Side-chain swaps in a nanobody directed at YbgF

A helical surface that mixes aromatic and aliphatic side chains with charged ones poses an awkward chemical problem: a binder must cover the nonpolar patches without stranding the charges beside them. The site examined here was such a surface, on the Tol-pal system protein YbgF from a gammaproteobacterium. All structures and changes in binding described below were predicted by computation, and none was observed experimentally.

Target sequence, possibly a single domain: MELFEASRYAEALESFRELIISYPEGAYSADAYFWSGELYLVQQLFEDAREHYLVVVEKFIDHPRVADSLFKLGVLERALMNDQIANSYFSRVISEYPDTGAAELAKKSIEASNQKPN

Starting nanobody: QVQLVESGGGLVQAGGSLRLSCAASGLTVSDYPLGWFRQAPGKEREFVAAIIFGGFTFYADSVKGRFTISRDNSKNTQYLQMNSLKPEDTAVYYCAATRDLIEALRGEYDYWGQGTQVTVSS

Folding the sequences together gives this model.
Amino acid sequence: MELFEASRYAEALESFRELIISYPEGAYSADAYFWSGELYLVQQLFEDAREHYLVVVEKFIDHPRVADSLFKLGVLERALMNDQIANSYFSRVISEYPDTGAAELAKKSIEASNQKPN
Amino acid sequence: QVQLVESGGGLVQAGGSLRLSCAASGLTVSDYPLGWFRQAPGKEREFVAAIIFGGFTFYADSVKGRFTISRDNSKNTQYLQMNSLKPEDTAVYYCAATRDLIEALRGEYDYWGQGTQVTVSS
Repeated sequence: MELFEASRYAEALESFRELIISYPEGAYSADAYFWSGELYLVQQLFEDAREHYLVVVEKFIDHPRVADSLFKLGVLERALMNDQIANSYFSRVISEYPDTGAAELAKKSIEASNQKPN
Repeated sequence: QVQLVESGGGLVQAGGSLRLSCAASGLTVSDYPLGWFRQAPGKEREFVAAIIFGGFTFYADSVKGRFTISRDNSKNTQYLQMNSLKPEDTAVYYCAATRDLIEALRGEYDYWGQGTQVTVSS
């Protein structure tokens, strides 16, 4: 990742932190948590990404970003070799948000996990 | 159906100001990362400014302190206020939008306007 892109990621993360601190349950806070998770994930900062996605899922229950966050948690857990946990997140997206793009991606991800074991 | 239409370009003397507008249809400006780019003759298109949800803004170093990006949700329009203009600011200015913040921060926008010419004379 070029320094130019990393600098913008850091600037965006700081801005989101300020919004979350000032308005922890405000209109944009779920989006700020979600996109912070995405910025951490693209930098392979998995612990930070997980923490931010979990806030969306656990504290913004009715928000549209919940389905996206559950899917990203599945992707993240798969990257950490936690396949059982990953599939649990994917199944939850499919059952709870069946008419979403996240659900379609989750179905494909479960199918991929059925590949030959070690 | 996404359309972005720039207006407000023109000829201005160095040190002057100009305000560009970008009217959007087929998307809601409050929901999308929005940006401005510019392209001078013989040069690659370059990032100028972006605004994302929550009103956070980002600027190229060359325009920081002189340019201000904003939006008006009631008119579904974004703006670029350009102050202290220099001949080096002469370019076609494009507004842009994308669904994805990561793409916006990388300068990789999905939707583009046709552009408006800004010419700064010395």

Residues are numbered sequentially along each chain, not by an antibody scheme. The starting nanobody met the target mainly through its CDR2 and CDR3 loops. Each variant was made from, and compared with, the template, meaning the best design up to that point. Swapped residues always belong to the nanobody.

1. The first variant combined I52L in CDR2 with L105F in CDR3. Ile52 had rested against the target's Phe16, while Leu105 lay on its Tyr9 and made a backbone hydrogen bond to its Arg8. Predicted affinity was far lower, and the starting design remained the template. The model could not place the variant reliably; altered branching or added bulk may have spoiled the fit.

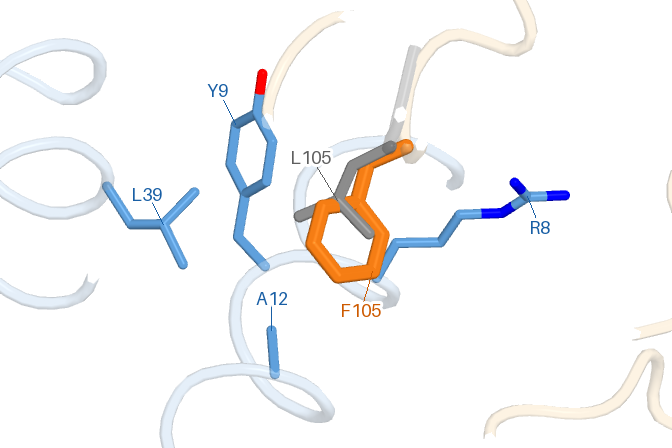
The L105F swap near target Arg8, Tyr9 and Leu39, with the old side chain in gray, the new in orange and target residues in blue. Each close-up shows one of several predicted models, with close polar atoms joined by dashes; only those that persist from model to model count as bonds in the text.

2. F58L in CDR2 was joined by L105A and R106L. Phe58 had covered the target's Glu11 and Ala12, Leu105 had engaged Arg8 and Tyr9, and Arg106 in CDR3 had touched Glu5 and hydrogen-bonded to Tyr9. This variant was expected to be a much weaker binder and was discarded. Its position was uncertain, but losing nonpolar surface and a hydrogen-bond donor together offered a plausible explanation.

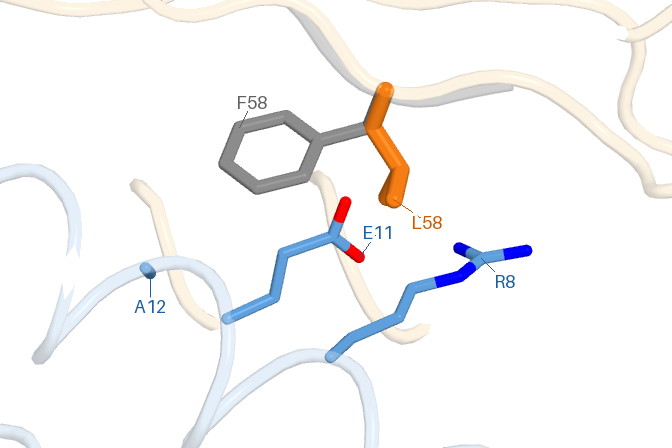
F58L beside target Arg8, Glu11 and Ala12, with the variant overlaid on the template's pose.

3. F56S replaced a CDR2 ring lying across the target's Ser15, Phe16 and Leu19, and D100L replaced a CDR3 acid that grazed its Trp35. Predicted binding was greatly reduced, leaving the template unchanged. With no dependable complex to inspect, the loss could not be assigned to either swap.

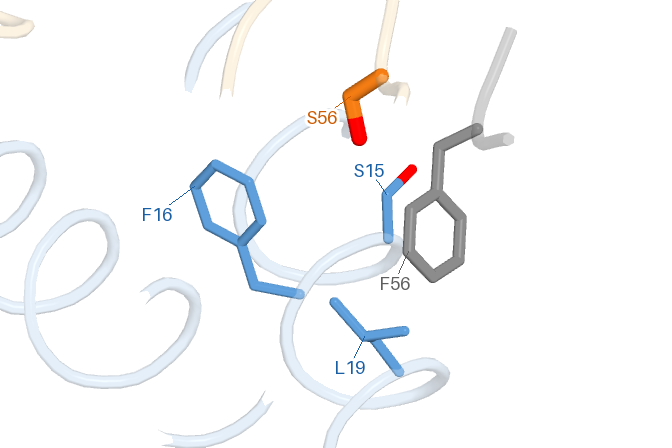
F56S with target Ser15, Phe16 and Leu19.

4. G54R changed a CDR2 glycine that only brushed the target's Tyr28. By the model, the variant was less likely to bind, and it was dropped. No clear binding mode emerged. Glycine allows backbone angles that other residues disfavor, so a side chain here may have strained or crowded the loop.

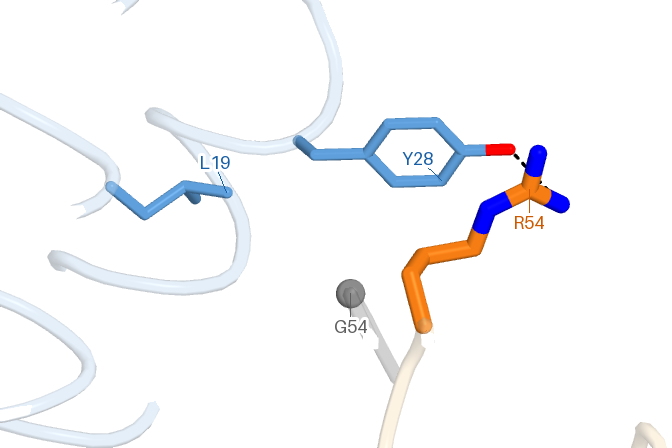
G54R near target Leu19 and Tyr28.

5. F58L was next made alone, removing the ring over the target's Glu11 and Ala12. Predicted affinity was lower, and the template stood. Although the complex was poorly defined, leucine probably failed to reproduce the ring's flat packing face. The loss was milder than in variant 2, suggesting that the CDR3 swaps there had added to it.

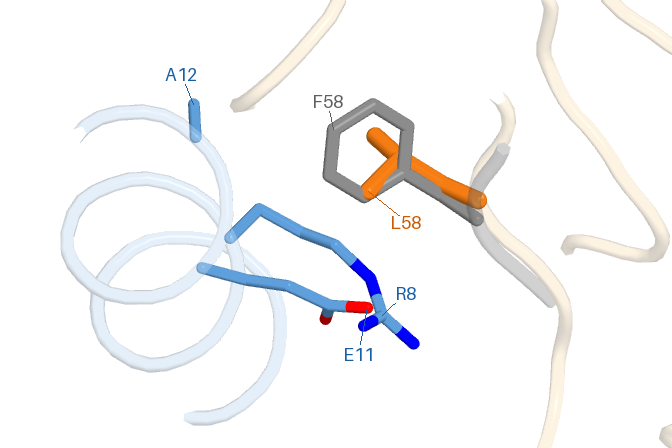
F58L against target Arg8, Glu11 and Ala12.

6. F56K and L105D put charges in place of Phe56, which had contacted the target's Ser15, Phe16 and Leu19, and Leu105, which had met its Arg8 and Tyr9. The result was expected to be a far weaker binder and was not kept. The model settled on no arrangement. Burying a charge is costly without a partner, and either swap might have incurred that cost.

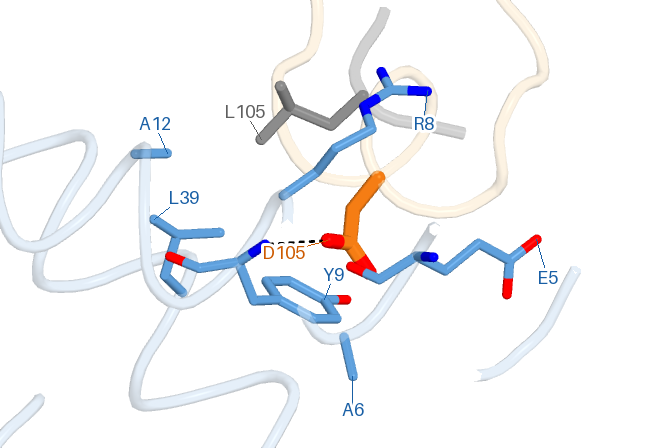
L105D among target Glu5, Arg8, Tyr9 and Leu39.

7. I102Y and R106I both fell in CDR3. Ile102 had sat against the target's Glu38 and Leu39, and Arg106 against Glu5, with a hydrogen bond to Tyr9. Predicted binding was reduced, so neither swap was retained. The geometry was unresolved; tyrosine may have been too large, and isoleucine's side chain could not replace the hydrogen bond.

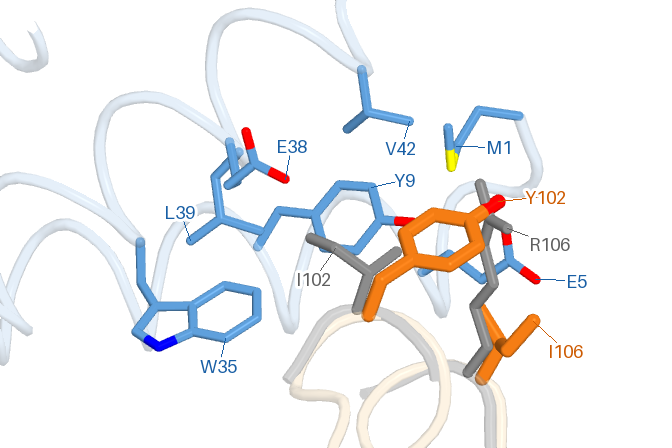
I102Y and R106I near target Glu5, Tyr9, Glu38 and Leu39, with the variant overlaid on the template's pose.

8. F53L in CDR2 was paired with L101I in CDR3. Phe53 had reached the target's Phe16, Tyr28, Asp31 and Trp35, and Leu101 had shared Phe16 and Trp35 with it. The model rated this variant less likely to bind, and it was set aside. Both swaps reshaped the cover over one aromatic patch, but no trustworthy structure showed which mattered.

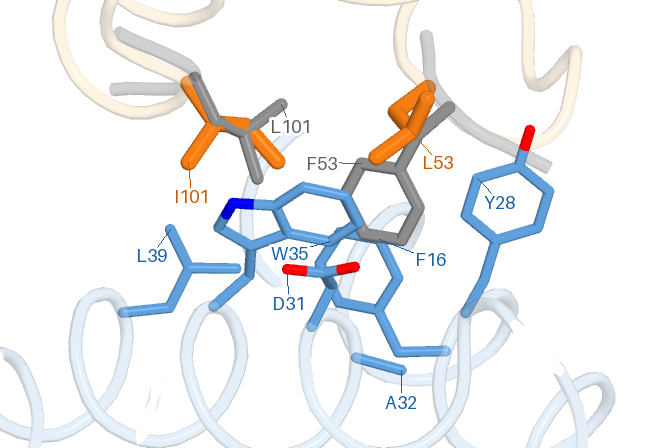
F53L and L101I around target Phe16, Tyr28, Asp31 and Trp35.

9. I52L and I102Y were combined, altering the isoleucines that had touched the target's Phe16 and its Glu38 and Leu39, respectively. Predicted affinity was much lower, and the template was kept. The variant could not be positioned with confidence. Each swap had already appeared in an unfavorable variant, though neither was tested alone.

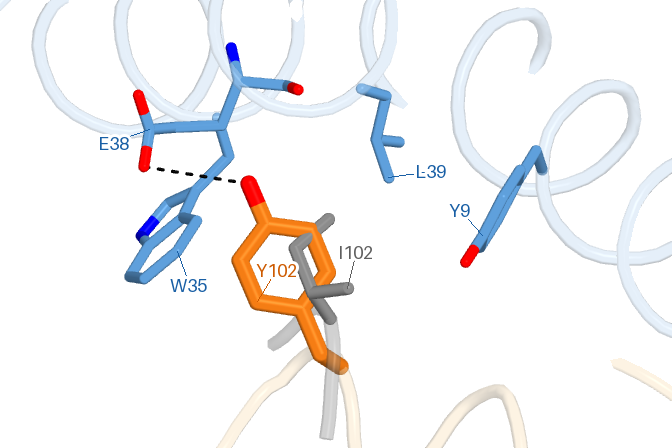
I102Y with target Tyr9, Trp35, Glu38 and Leu39.

10. F53L was coupled with R106G. Phe53 had occupied the target's aromatic patch around Phe16, Tyr28 and Trp35, while Arg106 had spanned Glu5 and Tyr9. A weaker binder was expected, and the starting design stayed in place. No firm pose was obtained. Glycine removed the arginine side chain entirely and may have loosened CDR3, although the role of Leu53 remained open.

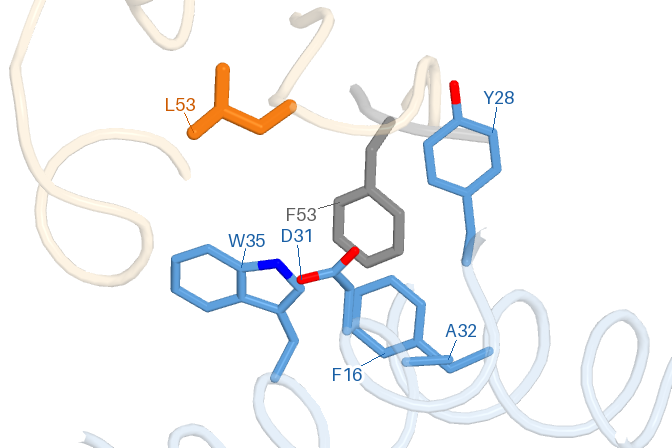
F53L beside target Phe16, Tyr28, Asp31 and Trp35.

11. F56K was combined with G107S in CDR3. Phe56 had lain over the target's Ser15, Phe16 and Leu19, and Gly107 had scarcely reached its Arg8. Predicted binding was greatly improved, and this variant became the template. Lys56 lay along Ser15 and formed a salt bridge with Glu11, while Ser107 hydrogen-bonded to Arg8. Nearby, Ile52 gained contact with the target's Ala12, Phe58 with Arg8 and Leu101 with Leu39, while Phe53 left Trp35 and Phe58 left Ala12. Giving partners to the target's charges probably helped, though the credit could not be divided. In hindsight, Asp105 was the likelier liability in variant 6.

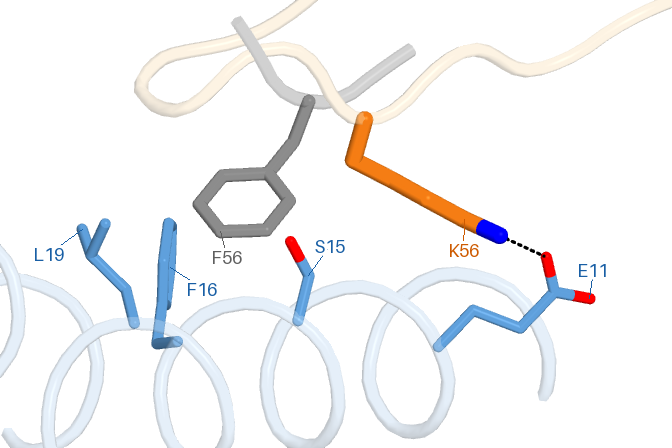
F56K with target Glu11, Ser15, Phe16 and Leu19.

12. F53W, F58W and L105I were introduced together. Phe53 had been touching the target's Phe16, Tyr28, Asp31 and Ala32, Phe58 its Arg8 and Glu11, and Leu105 its Arg8 and Tyr9. Predicted affinity was lower, and variant 11 remained the template. Trp53 additionally reached Leu19, Trp58 touched Ala12 and hydrogen-bonded to Glu11, and Ile105 reached Glu5. However, the backbone hydrogen bond to Arg8 vanished, as did the contacts of Ile52 with Ala12, Lys56 with Ser15 and Ile102 with Glu38. The larger rings may have displaced their neighbors.

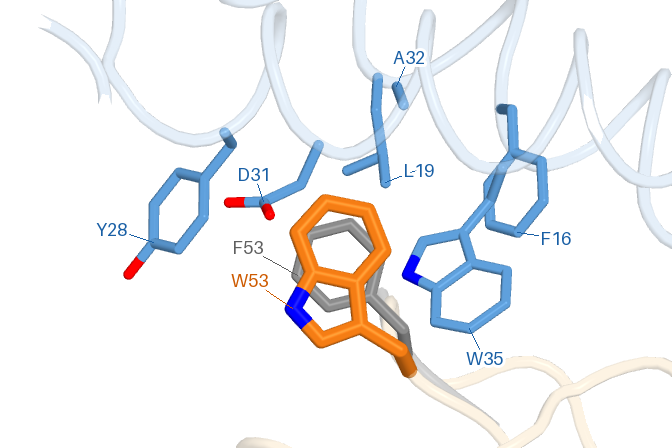
F53W among target Phe16, Leu19, Tyr28, Asp31 and Trp35.

13. F53W and F58W were then made without the CDR3 swap, replacing the rings on the target's Phe16 patch and its Arg8 and Glu11. This variant was also expected to be a weaker binder and was rejected. Trp53 added Leu19 and Trp35, and Trp58 again hydrogen-bonded to Glu11, but Lys56 lost its salt bridge to that glutamate and Ile52 lost Ala12. Broader contact apparently did not repay the interactions it disturbed.

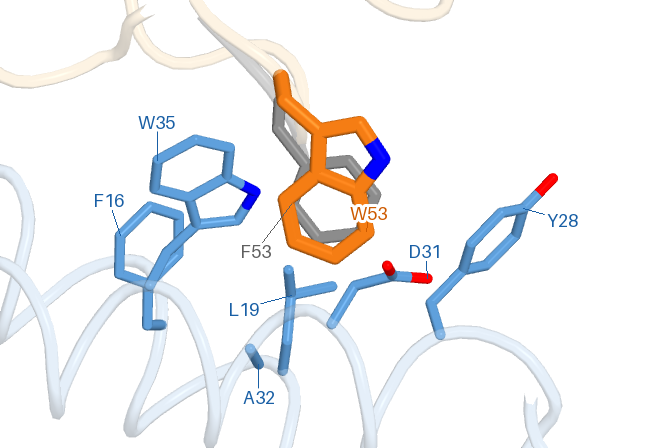
F53W with target Phe16, Leu19, Tyr28, Ala32 and Trp35.

14. S107N replaced the serine that was hydrogen-bonded to the target's Arg8. By the model, the variant was more likely to bind, and it became the template. Asn107 kept that bond, and the neighboring Arg106 gained a salt bridge to the target's Glu5. The longer amide may have met Arg8 with better geometry, letting the loop settle.

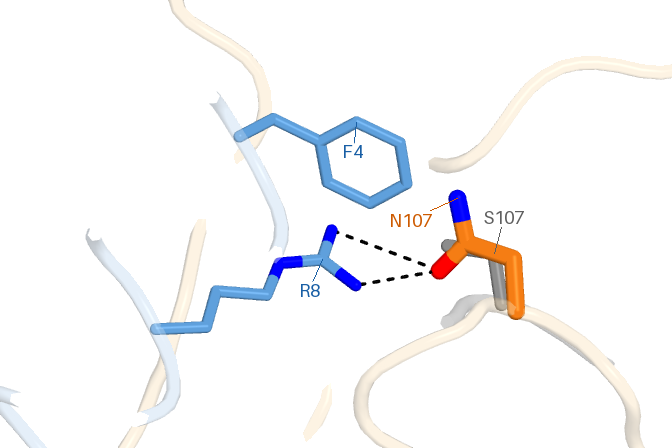
S107N near target Phe4 and Arg8.

15. D100T, I102V and A104Y all altered CDR3. Asp100 and Ala104 had made only glancing contact with the target's Trp35 and Arg8, respectively, while Ile102 had covered Glu38, Leu39 and Val42. Predicted binding was sharply reduced, and variant 14 was retained. The model gave no credible complex. A tyrosine in place of alanine may have crowded the loop, or the aspartate may have supported its shape.

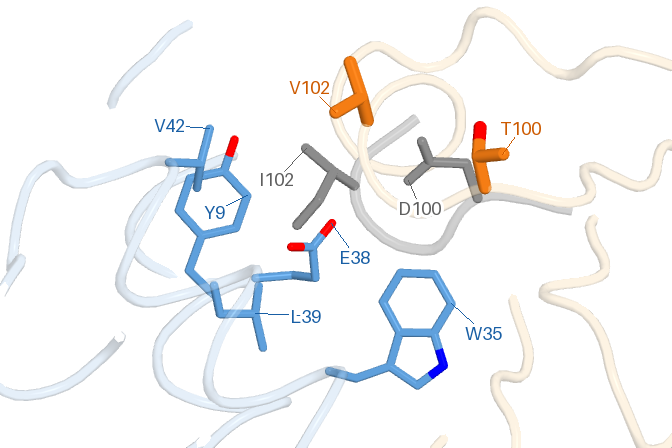
I102V and D100T near target Trp35, Glu38, Leu39 and Val42, with the variant overlaid on the template's pose.

16. F53L, L101V and I102V each shortened a nonpolar side chain. Phe53 had contacted the target's Phe16, Tyr28, Asp31 and Ala32; Leu101 its Phe16, Trp35 and Leu39; and Ile102 its Glu38, Leu39 and Val42. Predicted affinity was higher, and all three swaps entered the template. The smaller residues kept most partners, although Leu53 lacked Ala32, Val101 lacked Leu39, and Arg106 lost its salt bridge. These contacts did not explain the gain; relief of crowding was one possibility. Evidently Leu53 and Val102, both present in earlier unfavorable variants, were acceptable in this combination.

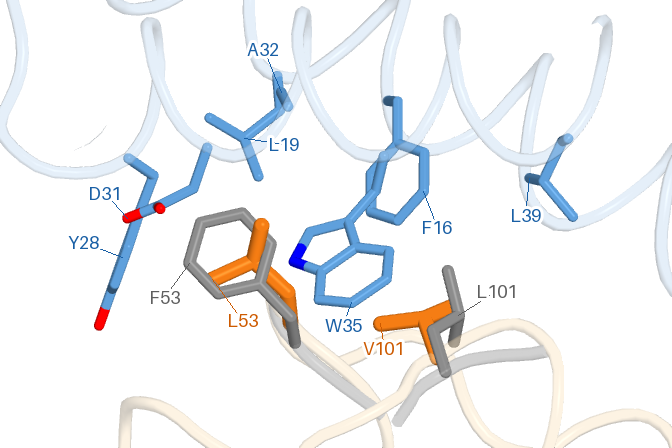
F53L and L101V around target Phe16, Tyr28, Trp35 and Leu39.

17. L53V, D100R and N107V came next. Leu53 had touched the target's Phe16, Tyr28 and Asp31, Asp100 had rested on Trp35, and Asn107 had hydrogen-bonded to Arg8. The variant was expected to be a much weaker binder and was discarded. Its placement was unreliable, and a shortened reach, a reversed charge or the loss of a polar partner for Arg8 could each have contributed.

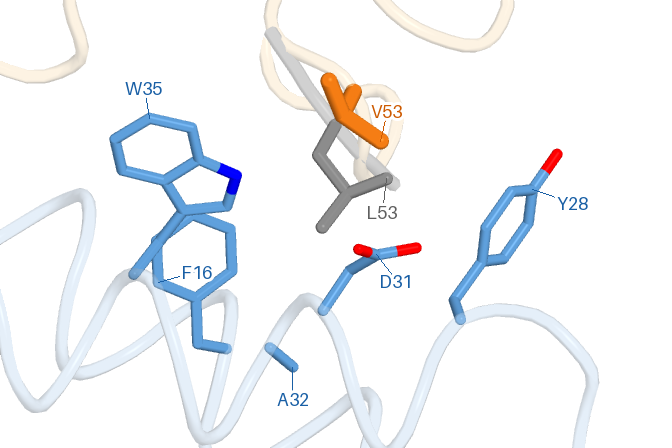
L53V beside target Phe16, Tyr28 and Asp31, with the variant overlaid on the template's pose.

18. S30D in CDR1 accompanied V101D and R106V. Ser30 had just skimmed the target's Tyr28, Val101 had sat against Phe16 and Trp35, and Arg106 had engaged Glu5 and Tyr9. Predicted affinity was far lower, so variant 16 stood. No convincing complex resulted. A carboxylate against aromatic rings was a likely liability, as was making the nanobody more negative opposite an acid-rich site.

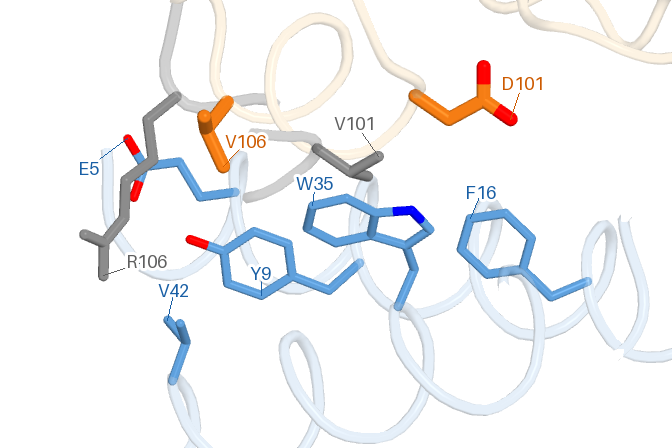
R106V and V101D with target Glu5, Tyr9, Phe16 and Trp35.

19. G54N and D100E changed Gly54, now at the fringe of the target's Leu19, and Asp100, which lay on its Trp35. Predicted binding was reduced, and neither swap was adopted. Asn54 hydrogen-bonded to Ser15 and touched Phe16, but Glu100 came close to the like charge of the target's Glu38. Leu53 exchanged Tyr28 for Trp35, Ile52 lost Ala12 and Val101 lost Phe16. Repulsion and the loss of glycine, as in variant 4, may both have unsettled the packing.

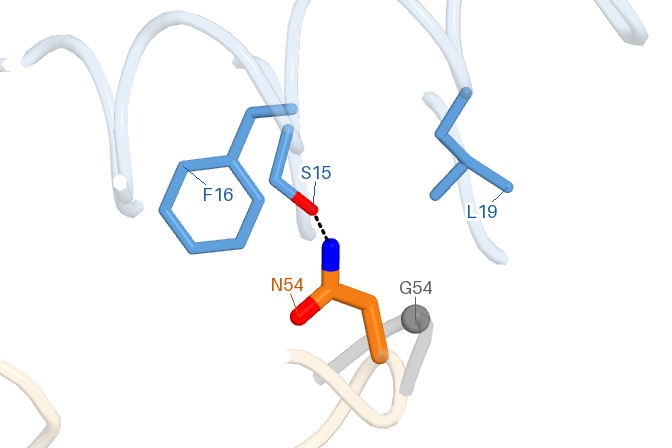
G54N near target Ser15, Phe16 and Leu19.

The best design overall was variant 16, which carried F53L, F56K, L101V, I102V and G107N relative to the start. It was expected to be a much stronger binder than the starting nanobody, and its interface was modelled with confidence.

Final nanobody: QVQLVESGGGLVQAGGSLRLSCAASGLTVSDYPLGWFRQAPGKEREFVAAIILGGKTFYADSVKGRFTISRDNSKNTQYLQMNSLKPEDTAVYYCAATRDVVEALRNEYDYWGQGTQVTVSS

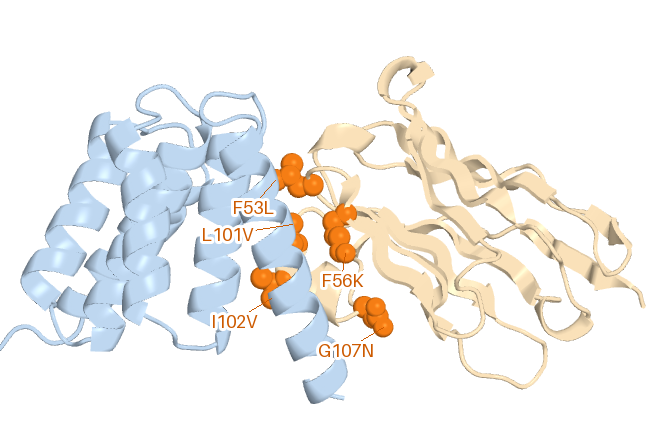
The final complex, with the target in pale blue, the nanobody in pale orange and side chains that differ from the start as orange spheres.

The predictions favored compact nonpolar side chains over the target's hydrophobic center: Ile52 on Ala12 and Phe16, Leu53 on Phe16 and Tyr28, Val101 on Phe16 and Trp35, and Val102 on Leu39 and Val42. At the charged rim they favored complementary partners, with nanobody Lys56 pairing with Glu11, Asn107 hydrogen-bonding to Arg8, and Arg106 lying by Glu5 and bonding to Tyr9. The nanobody's Phe58, framework Phe47 and Leu105 packed around the target's Arg8, with Leu105 also supplying a backbone hydrogen bond, while Asp100 rested on Trp35.

The predictions disfavored leucine at nanobody position 58, arginine in place of Gly54, and paired tryptophans at 53 and 58. Less certainly, because the swaps came in groups, they argued against acids at 101 or 105, tyrosine at 102, a longer acid near the target's Glu38, and replacing Ile52, Asp100, Leu105 or Arg106. Overall, the model preferred a close, uncrowded fit with polar partners at the edge to simply adding bulk.